The target is the beta subunit of an aromatic-ring-hydroxylating dioxygenase: MSNDTLNGFSGPLVQAIEFIWREAELLDRKDYAQWSDLWSEEGIYVVPIAEGDDFEANLNYAFDDARMRALRIERLSAGFSPSAVDAAKTVRSVSRFRLVEAAGDLVEVHSAQILYAYKRGVHTPFVADLEHRIRFTAEGPRLVRKVVRLINAQDALGAIGFLL

The starting design is a 78-residue minibinder: SERKILRFVNHLYGIFLGQTIDDEEKLLAAEKFFLKVMDDVKNGEDVDIEDVFDEFSDEYLDEEQYEIAKEEYEEIFG

This is the structural model for those sequences.
């Protein structure tokens, strides 16, 4: 086993994995208040349509700074309804973690997400490569950027009533 | 500037998508509309972003979405 592989599974990667799994659990619980608390003030949530990293120059399913994330959460939370059977239930699995960069207090981790949404008897998969940029602060880790690269991003996707 | 226009288009699309929409034809039309706008900007066309906003909001946004979008417009261009 090479030192690169062993080092990739210790220290910052292990902390990032725990943080990412906590994020995944919060999202499946629809605990948007605690999810919002994971973010740094400058954090950006992106669900791109096009490949590449120039997100601002291309159309995205989401391209949310702090204000836009708050608006999205408000709309999702305002969906409180007695007919909760129409709300999609989600379970997501995040795996295949790779520590891509670690510099100072910042790390970049890539992973794979398999998410199933269940609504009205139908399971719908949302499968993506994820990119997390995380800053380790004195108060704990914070999201600086999350990119959700859906494998079917080029298709005409329906509205997604939950966070990816 | 070009970057401000692209940024606003992304926010406007995000506001539209932020509610559940079961109308697949409408979803496809909105995506096509904004892809066209993005292409026009990137190709150096003279895009009147205020006209884009008015056209899209009149057809696709409800009153609440419009007010949110108007605030975003002022944040980016004001």
């Amino acid at each position: 086993m090479s030192n690169d592989t062993l080092n990739g599974f210790s220290g910052p990667l292990v902390q990032a994995i725990e943080f990412i799994w906590r994020e995944a659990e919060l999202l499946d619980r629809k605990d948007y208040a605690q999810w919002s608390d994971l973010w740094s003030e400058e954090g950006i949530y992106v669900v791109p349509i096009a490949e590449g990293d120039d997100f601002e120059a291309n159309l995205n399913y989401a391209f949310d700074d702090a204000r836009m994330r708050a608006l999205r959460i408000e709309r999702l939370s305002a969906g409180f309804s007695p007919s909760a059977v129409d709300a999609a239930k989600t379970v997501r699995s995040v795996s295949r973690f790779r520590l891509v960069e670690a510099a100072g207090d910042l790390v970049e981790v890539h992973s794979a997400q398999i998410l199933y949404a269940y609504k009205r008897g139908v399971h719908t998969p949302f499968v993506a490569d994820l990119e997390h940029r995380i800053r380790f602060t004195a108060e704990g880790p914070r999201l600086v950027r999350k990119v959700v690269r859906l494998i079917n991003a080029q298709d005409a996707l329906g509205a997604i009533g939950f966070l990816l | 500037s070009e970057r401000k226009i692209l940024r606003f288009v992304n926010h406007l699309y995000g506001i539209f998508l932020g509610q559940t929409i079961d109308d697949e034809e409408k979803l496809l039309a909105a995506e096509k509309f904004f892809l066209k706008v993005m292409d026009d900007v990137k190709n150096g066309e003279d895009v009147d972003i205020e006209d884009v906003f008015d056209e899209f909001s009149d057809e696709y946004l409800d009153e609440e979405q419009y007010e949110i979008a108007k605030e975003e417009y002022e944040e980016i261009f004001g």

The site centres on target residues E56 to F63, flanked by a helix bearing R67, M68 and L71 and a loop around G158. The binder's helices 1 and 2 cover the central stretch, while helix 4 meets the target helix. All structures here are computed, and every statement about binding comes from a prediction, not a measurement.

## Round 1: G14D + T20I

Binder G14, in helix 1, grazes target R72 and R75, and loop residue T20 grazes target A159. The mutant is predicted to bind more weakly. D14 meets target M68 and forms a salt bridge with R72, but sits near target D64. Repulsion is plausible, though the two mutations cannot be separated.

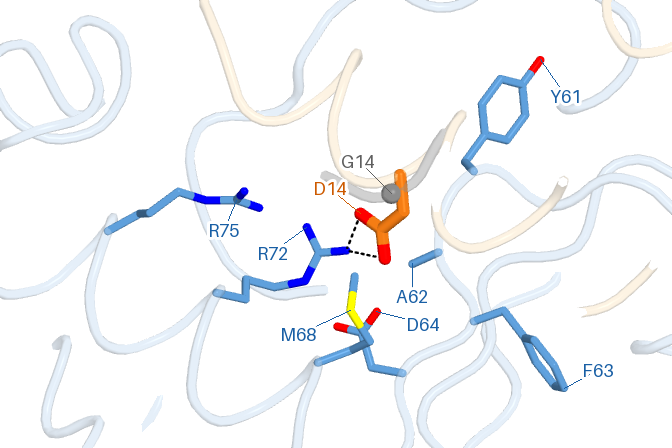
G14D near target D64, M68 and R72, with the old side chain gray, the new one orange and target residues blue. Throughout, dashed lines are the polar contacts of just the one model drawn; only those that persist from model to model count as bonds in the text.

## Round 2: I68G

In binder helix 4, I68 rests against target L71. Glycine makes a poorer predicted binder. It only brushes target R67, and binder R7 loses its salt bridge to target D65. Removing the hydrophobic side chain probably loosens this edge of the interface.

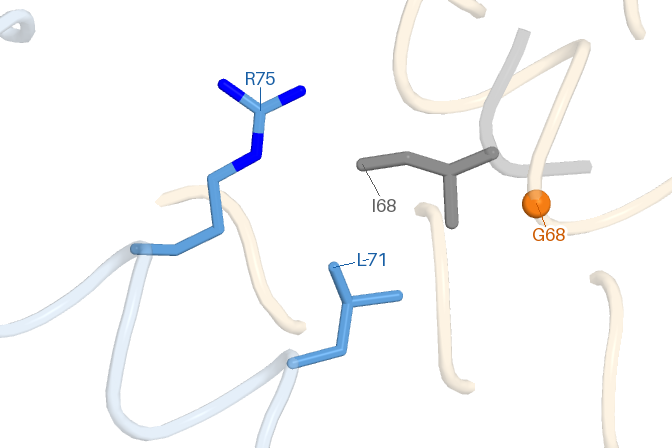
I68G beside target L71 and R75.

## Round 3: L17P + L27F

Binder L17, in helix 1, lies against target Y61, and L27, in helix 2, against target G158. Predicted binding weakens. F27 keeps its partner, but P17 has no stable contact. Proline may also distort the helix, making it the likelier culprit.

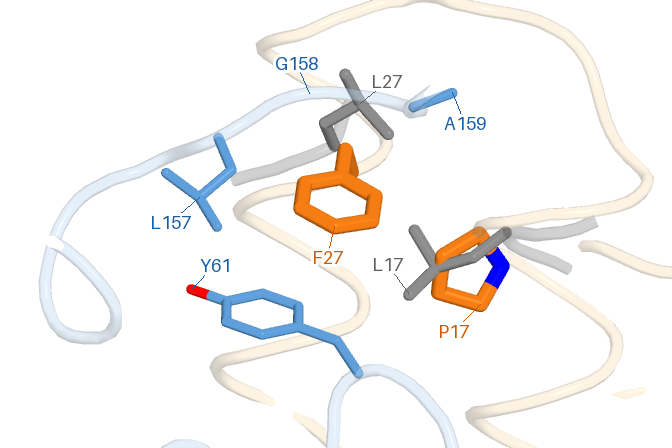
L17P and L27F with target Y61 and G158.

## Round 4: G14S + E72K

Binder G14 hardly touches the target, whereas E72, in helix 4, pairs with target R67 and contacts M68. This is a poorer predicted binder. S14 hydrogen-bonds to target D64 and the F63 backbone, and K72 pairs with target D65. These gains apparently fail to offset the losses, which include binder R7's bridge to D65.

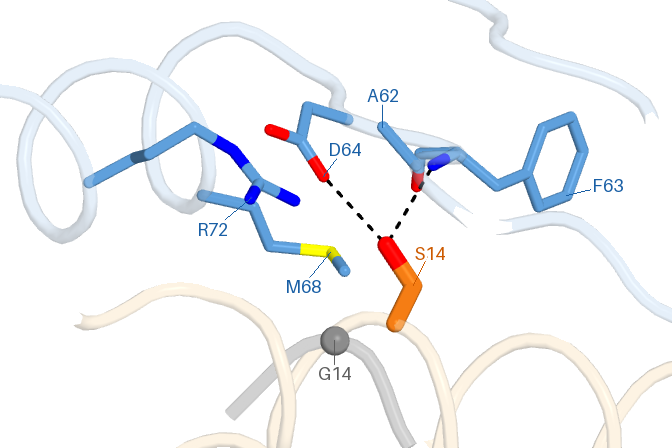
G14S among target A62, F63 and D64.

## Round 5: L6R + N10A

In binder helix 1, L6 touches target A57. N10 hydrogen-bonds to the target backbone at N58 and N60 and to the N60 side chain, and leans on F63. The mutant is predicted to bind far more weakly. R6 still holds A57, adding a backbone hydrogen bond, but A10 merely contacts N58. Losing the asparagine's network is the likely cause.

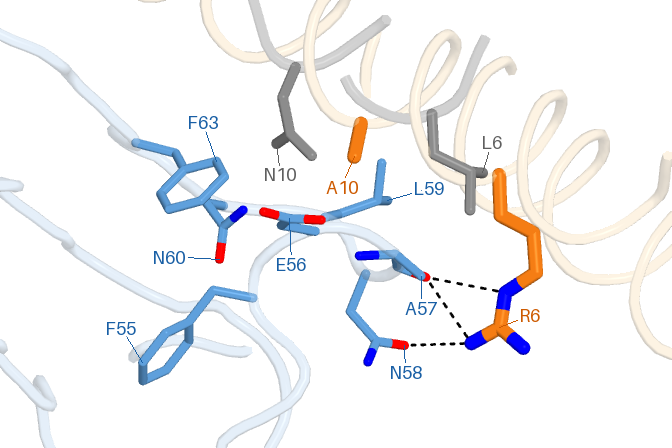
L6R and N10A along target A57, N58 and N60.

## Round 6: G14E

Binder G14, just within reach of target R72 and R75, becomes glutamate. Predicted binding is about the same, and the mutation is not kept. E14 lies against target A62, F63 and M68, bonds to the F63 backbone and pairs with R72. The like charge of nearby target D64 may cancel these gains.

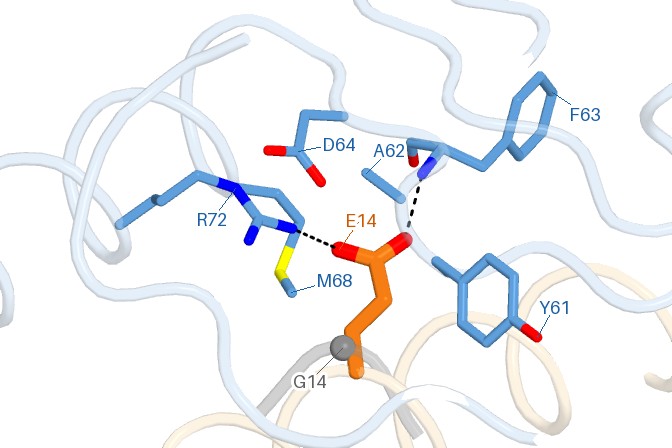
G14E with target F63, D64, M68 and R72.

## Round 7: I21R + E71A

Binder loop residue I21 skims target A159, and E71, in helix 4, forms a salt bridge with target R67. The pair leaves predicted binding essentially unchanged and is not retained. R21 just reaches target V85, and A71 scarcely meets R67. The bridge looks dispensable, perhaps because binder E72 also pairs with R67, though new packing elsewhere could mask a cost.

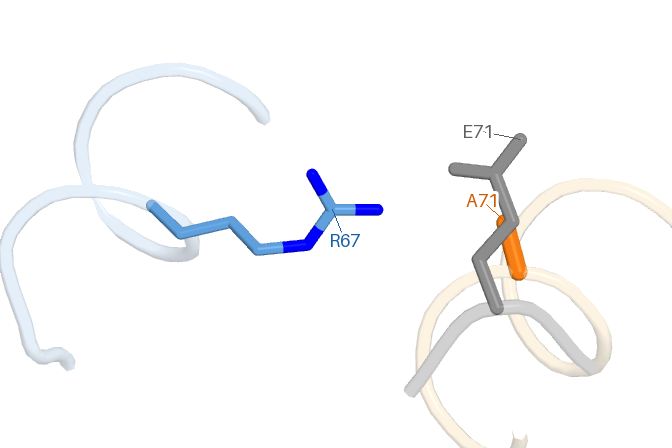
E71A opposite target R67.

## Round 8: R3K + N10Y

Early in helix 1, binder R3 pairs with target E56, while N10 bonds to target N58 and N60. The result is a much poorer predicted binder. No reliable placement emerges, so its contacts cannot be read. Tyrosine is plausibly too large for the asparagine's niche, though R3K may contribute.

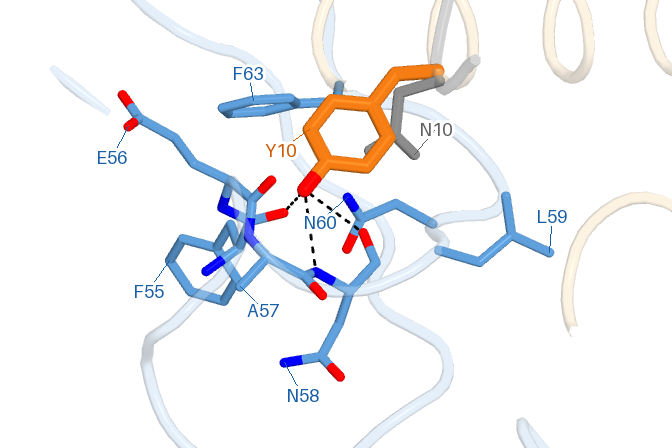
N10Y with target N58, N60 and F63.

## Round 9: Y13H

Binder Y13, in helix 1, lies across target L59, N60 and Y61. Histidine is predicted to bind about equally well, so tyrosine stays. H13 keeps the L59 contact and hydrogen-bonds to the N60 backbone, which may compensate for its smaller ring.

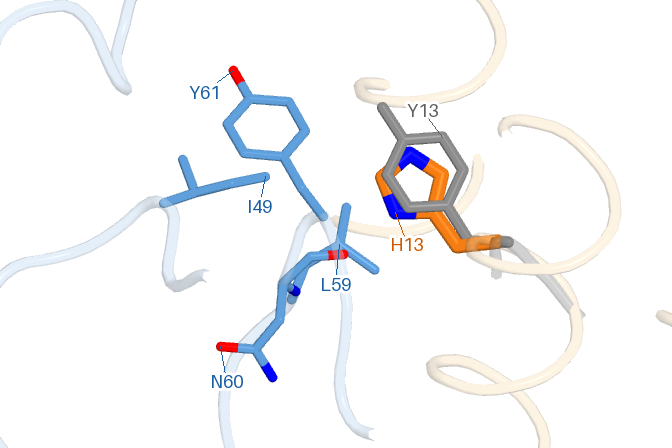
Y13H against target L59, N60 and Y61.

## Round 10: R7N + Y13T

In binder helix 1, R7 pairs with target D65 and Y13 covers target L59 to Y61. Predicted binding is far weaker, and the binder cannot be placed with confidence. Since histidine is tolerated at position 13, losing the ring may matter, but the arginine's charge goes too.

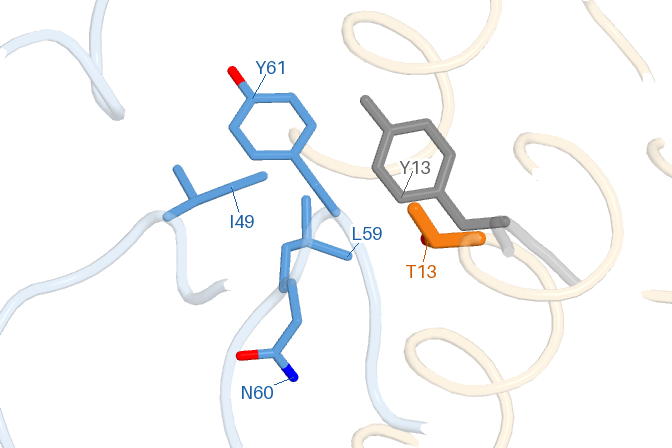
Y13T near target I49, L59 and Y61.

## Round 11: L6M + V9T

Binder L6 contacts target A57, and V9, also in helix 1, grazes target L59. The mutant is predicted to bind more tightly and becomes the best design so far, carrying both mutations forward. Each new residue keeps the old partner. Elsewhere, binder R7 gains a bridge to target E56 and M38 reaches A57, while binder R3 and K42 lose some contact with those residues. These shifts do not clearly explain the gain, and neither mutation can be credited alone.

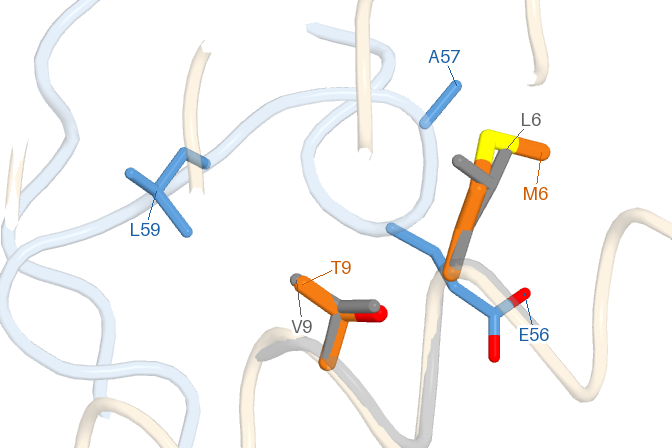
L6M and V9T beside target E56, A57 and L59.

## Round 12: N10V + I68Q

Binder N10 bonds to target N58 and N60, and binder I68 meets target L71. Against the new best design, this is a far poorer predicted binder, with no dependable placement. Valine's side chain cannot hydrogen-bond, a likely handicap, and a polar residue at 68 may add to it.

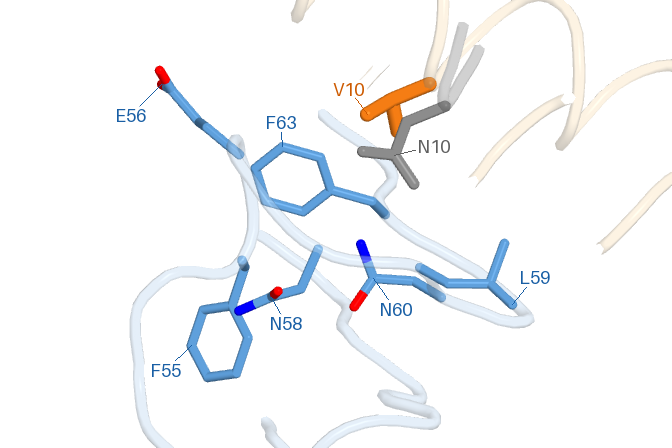
N10V facing target N58, N60 and F63.

## Round 13: D62L + E72D

Binder loop residue D62 brushes target R75, while binder E72 engages target R67 and M68. The pair is predicted to bind more weakly. L62 finds no lasting partner, D72 keeps the bridge but not M68, and binder E64 loses a bridge to target R75. The shorter acid or an altered loop could be responsible.

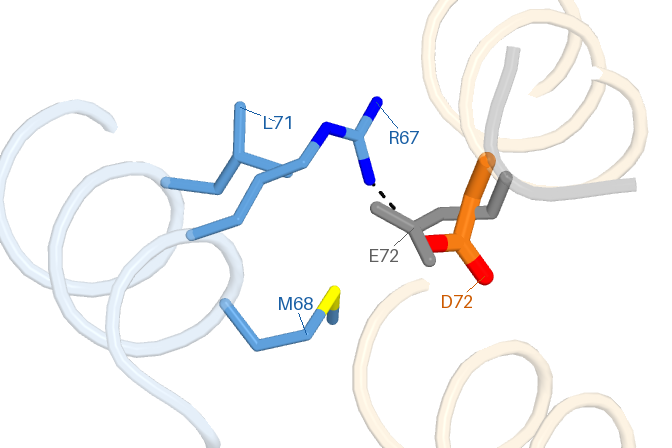
E72D with target R67, M68 and L71.

## Round 14: G14S

Binder G14 now only grazes target R72. Serine alone weakens predicted binding, despite forming a hydrogen bond to that arginine. The contacts do not explain this, and simple crowding is doubtful because the larger glutamate is tolerated in round 6.

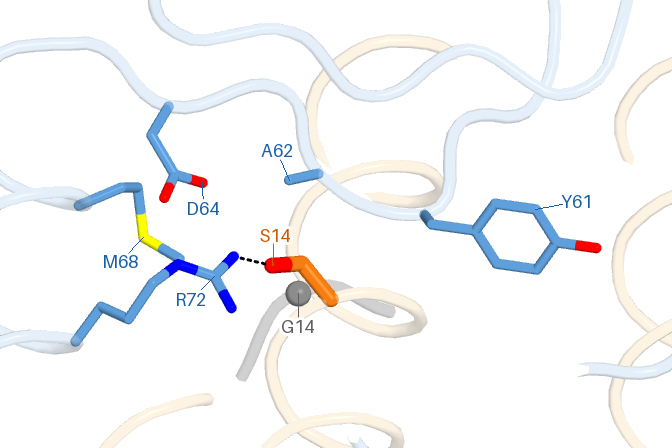
G14S near target D64, M68 and R72.

## Round 15: E31K

In binder helix 2, E31 lightly touches target I49, L59, Y61 and A156. Lysine gives a better predicted binder and joins L6M + V9T in the best design so far. K31 lies against target I49 and hydrogen-bonds to Y61 and the backbone of A153, Q154 and D155. Its ammonium group probably suits the loop's carbonyl oxygens, to which a carboxylate cannot donate.

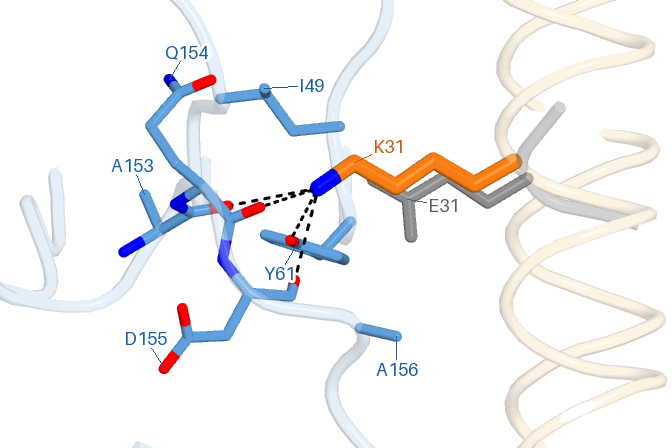
E31K with target I49, Y61 and A153 to A156.

## Round 16: I21R

Binder loop residue I21 has no persistent target contact in this design. Arginine makes no appreciable difference to predicted binding and is not kept. It finds no steady partner either, suggesting that this position lies outside the working interface.

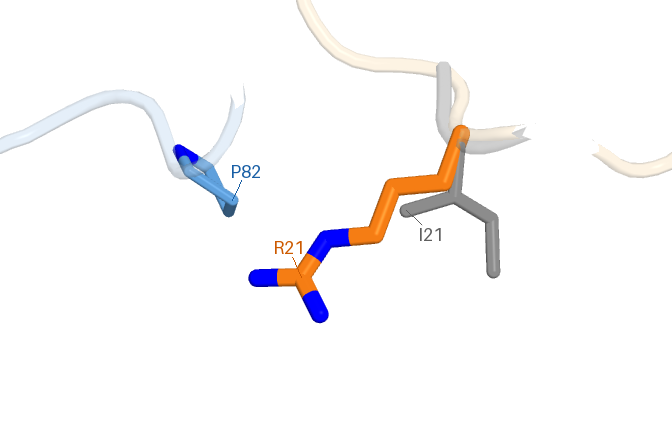
I21R with target P82.

## Round 17: Y13H + E72D

Binder Y13 spans target L59 to Y61, and binder E72 holds target R67 and M68. Together the mutations make a poorer predicted binder. H13 contacts L59 and Y61 and bonds to the N60 backbone, while D72 keeps both partners, so the contacts offer little explanation. Rounds 9 and 13 cast suspicion on E72D, but it is never tested alone.

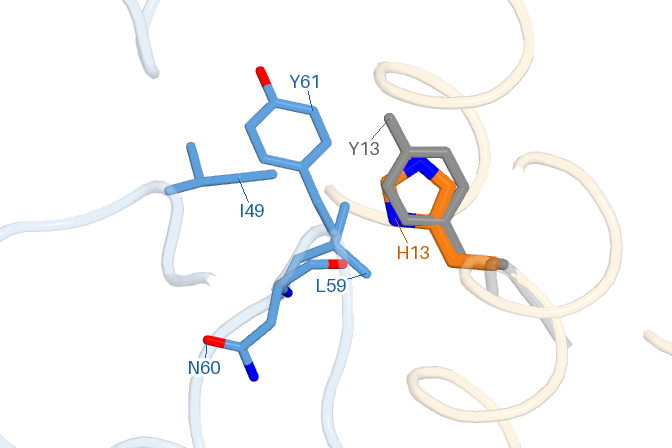
Y13H alongside target L59, N60 and Y61.

## What the target wants

The best design overall is L6M + V9T + E31K, predicted to bind far more tightly than the start, with a confidently modelled interface: SERKIMRFTNHLYGIFLGQTIDDEEKLLAAKKFFLKVMDDVKNGEDVDIEDVFDEFSDEYLDEEQYEIAKEEYEEIFG

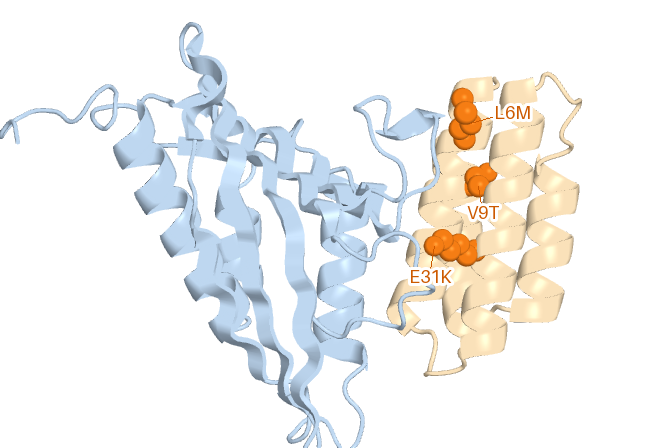
The final complex, with the target pale blue, the binder pale orange and side chains that differ from the start as orange spheres.

The predictions favor hydrogen bonds to the target's loop backbone, from asparagine at binder position 10 and lysine at 31. Every variant replacing N10 fares far worse, although each carries a second mutation, whereas E31K helps on its own.

Around these, the favored binder has a ring at 13, leucine at 17 against target Y61, and hydrophobic F34, L35 and M38 around target L59, though those three are untested. Methionine at 6 and threonine at 9 are favored as a pair. On helix 4, the predictions support isoleucine at 68 against target L71 and glutamate at 72 facing target R67.

They argue against proline in helix 1, glycine at 68, and probably shortening the acid at 72 or reversing its charge. Nothing tried beats glycine at binder position 14, where added contacts bring no tighter predicted binding.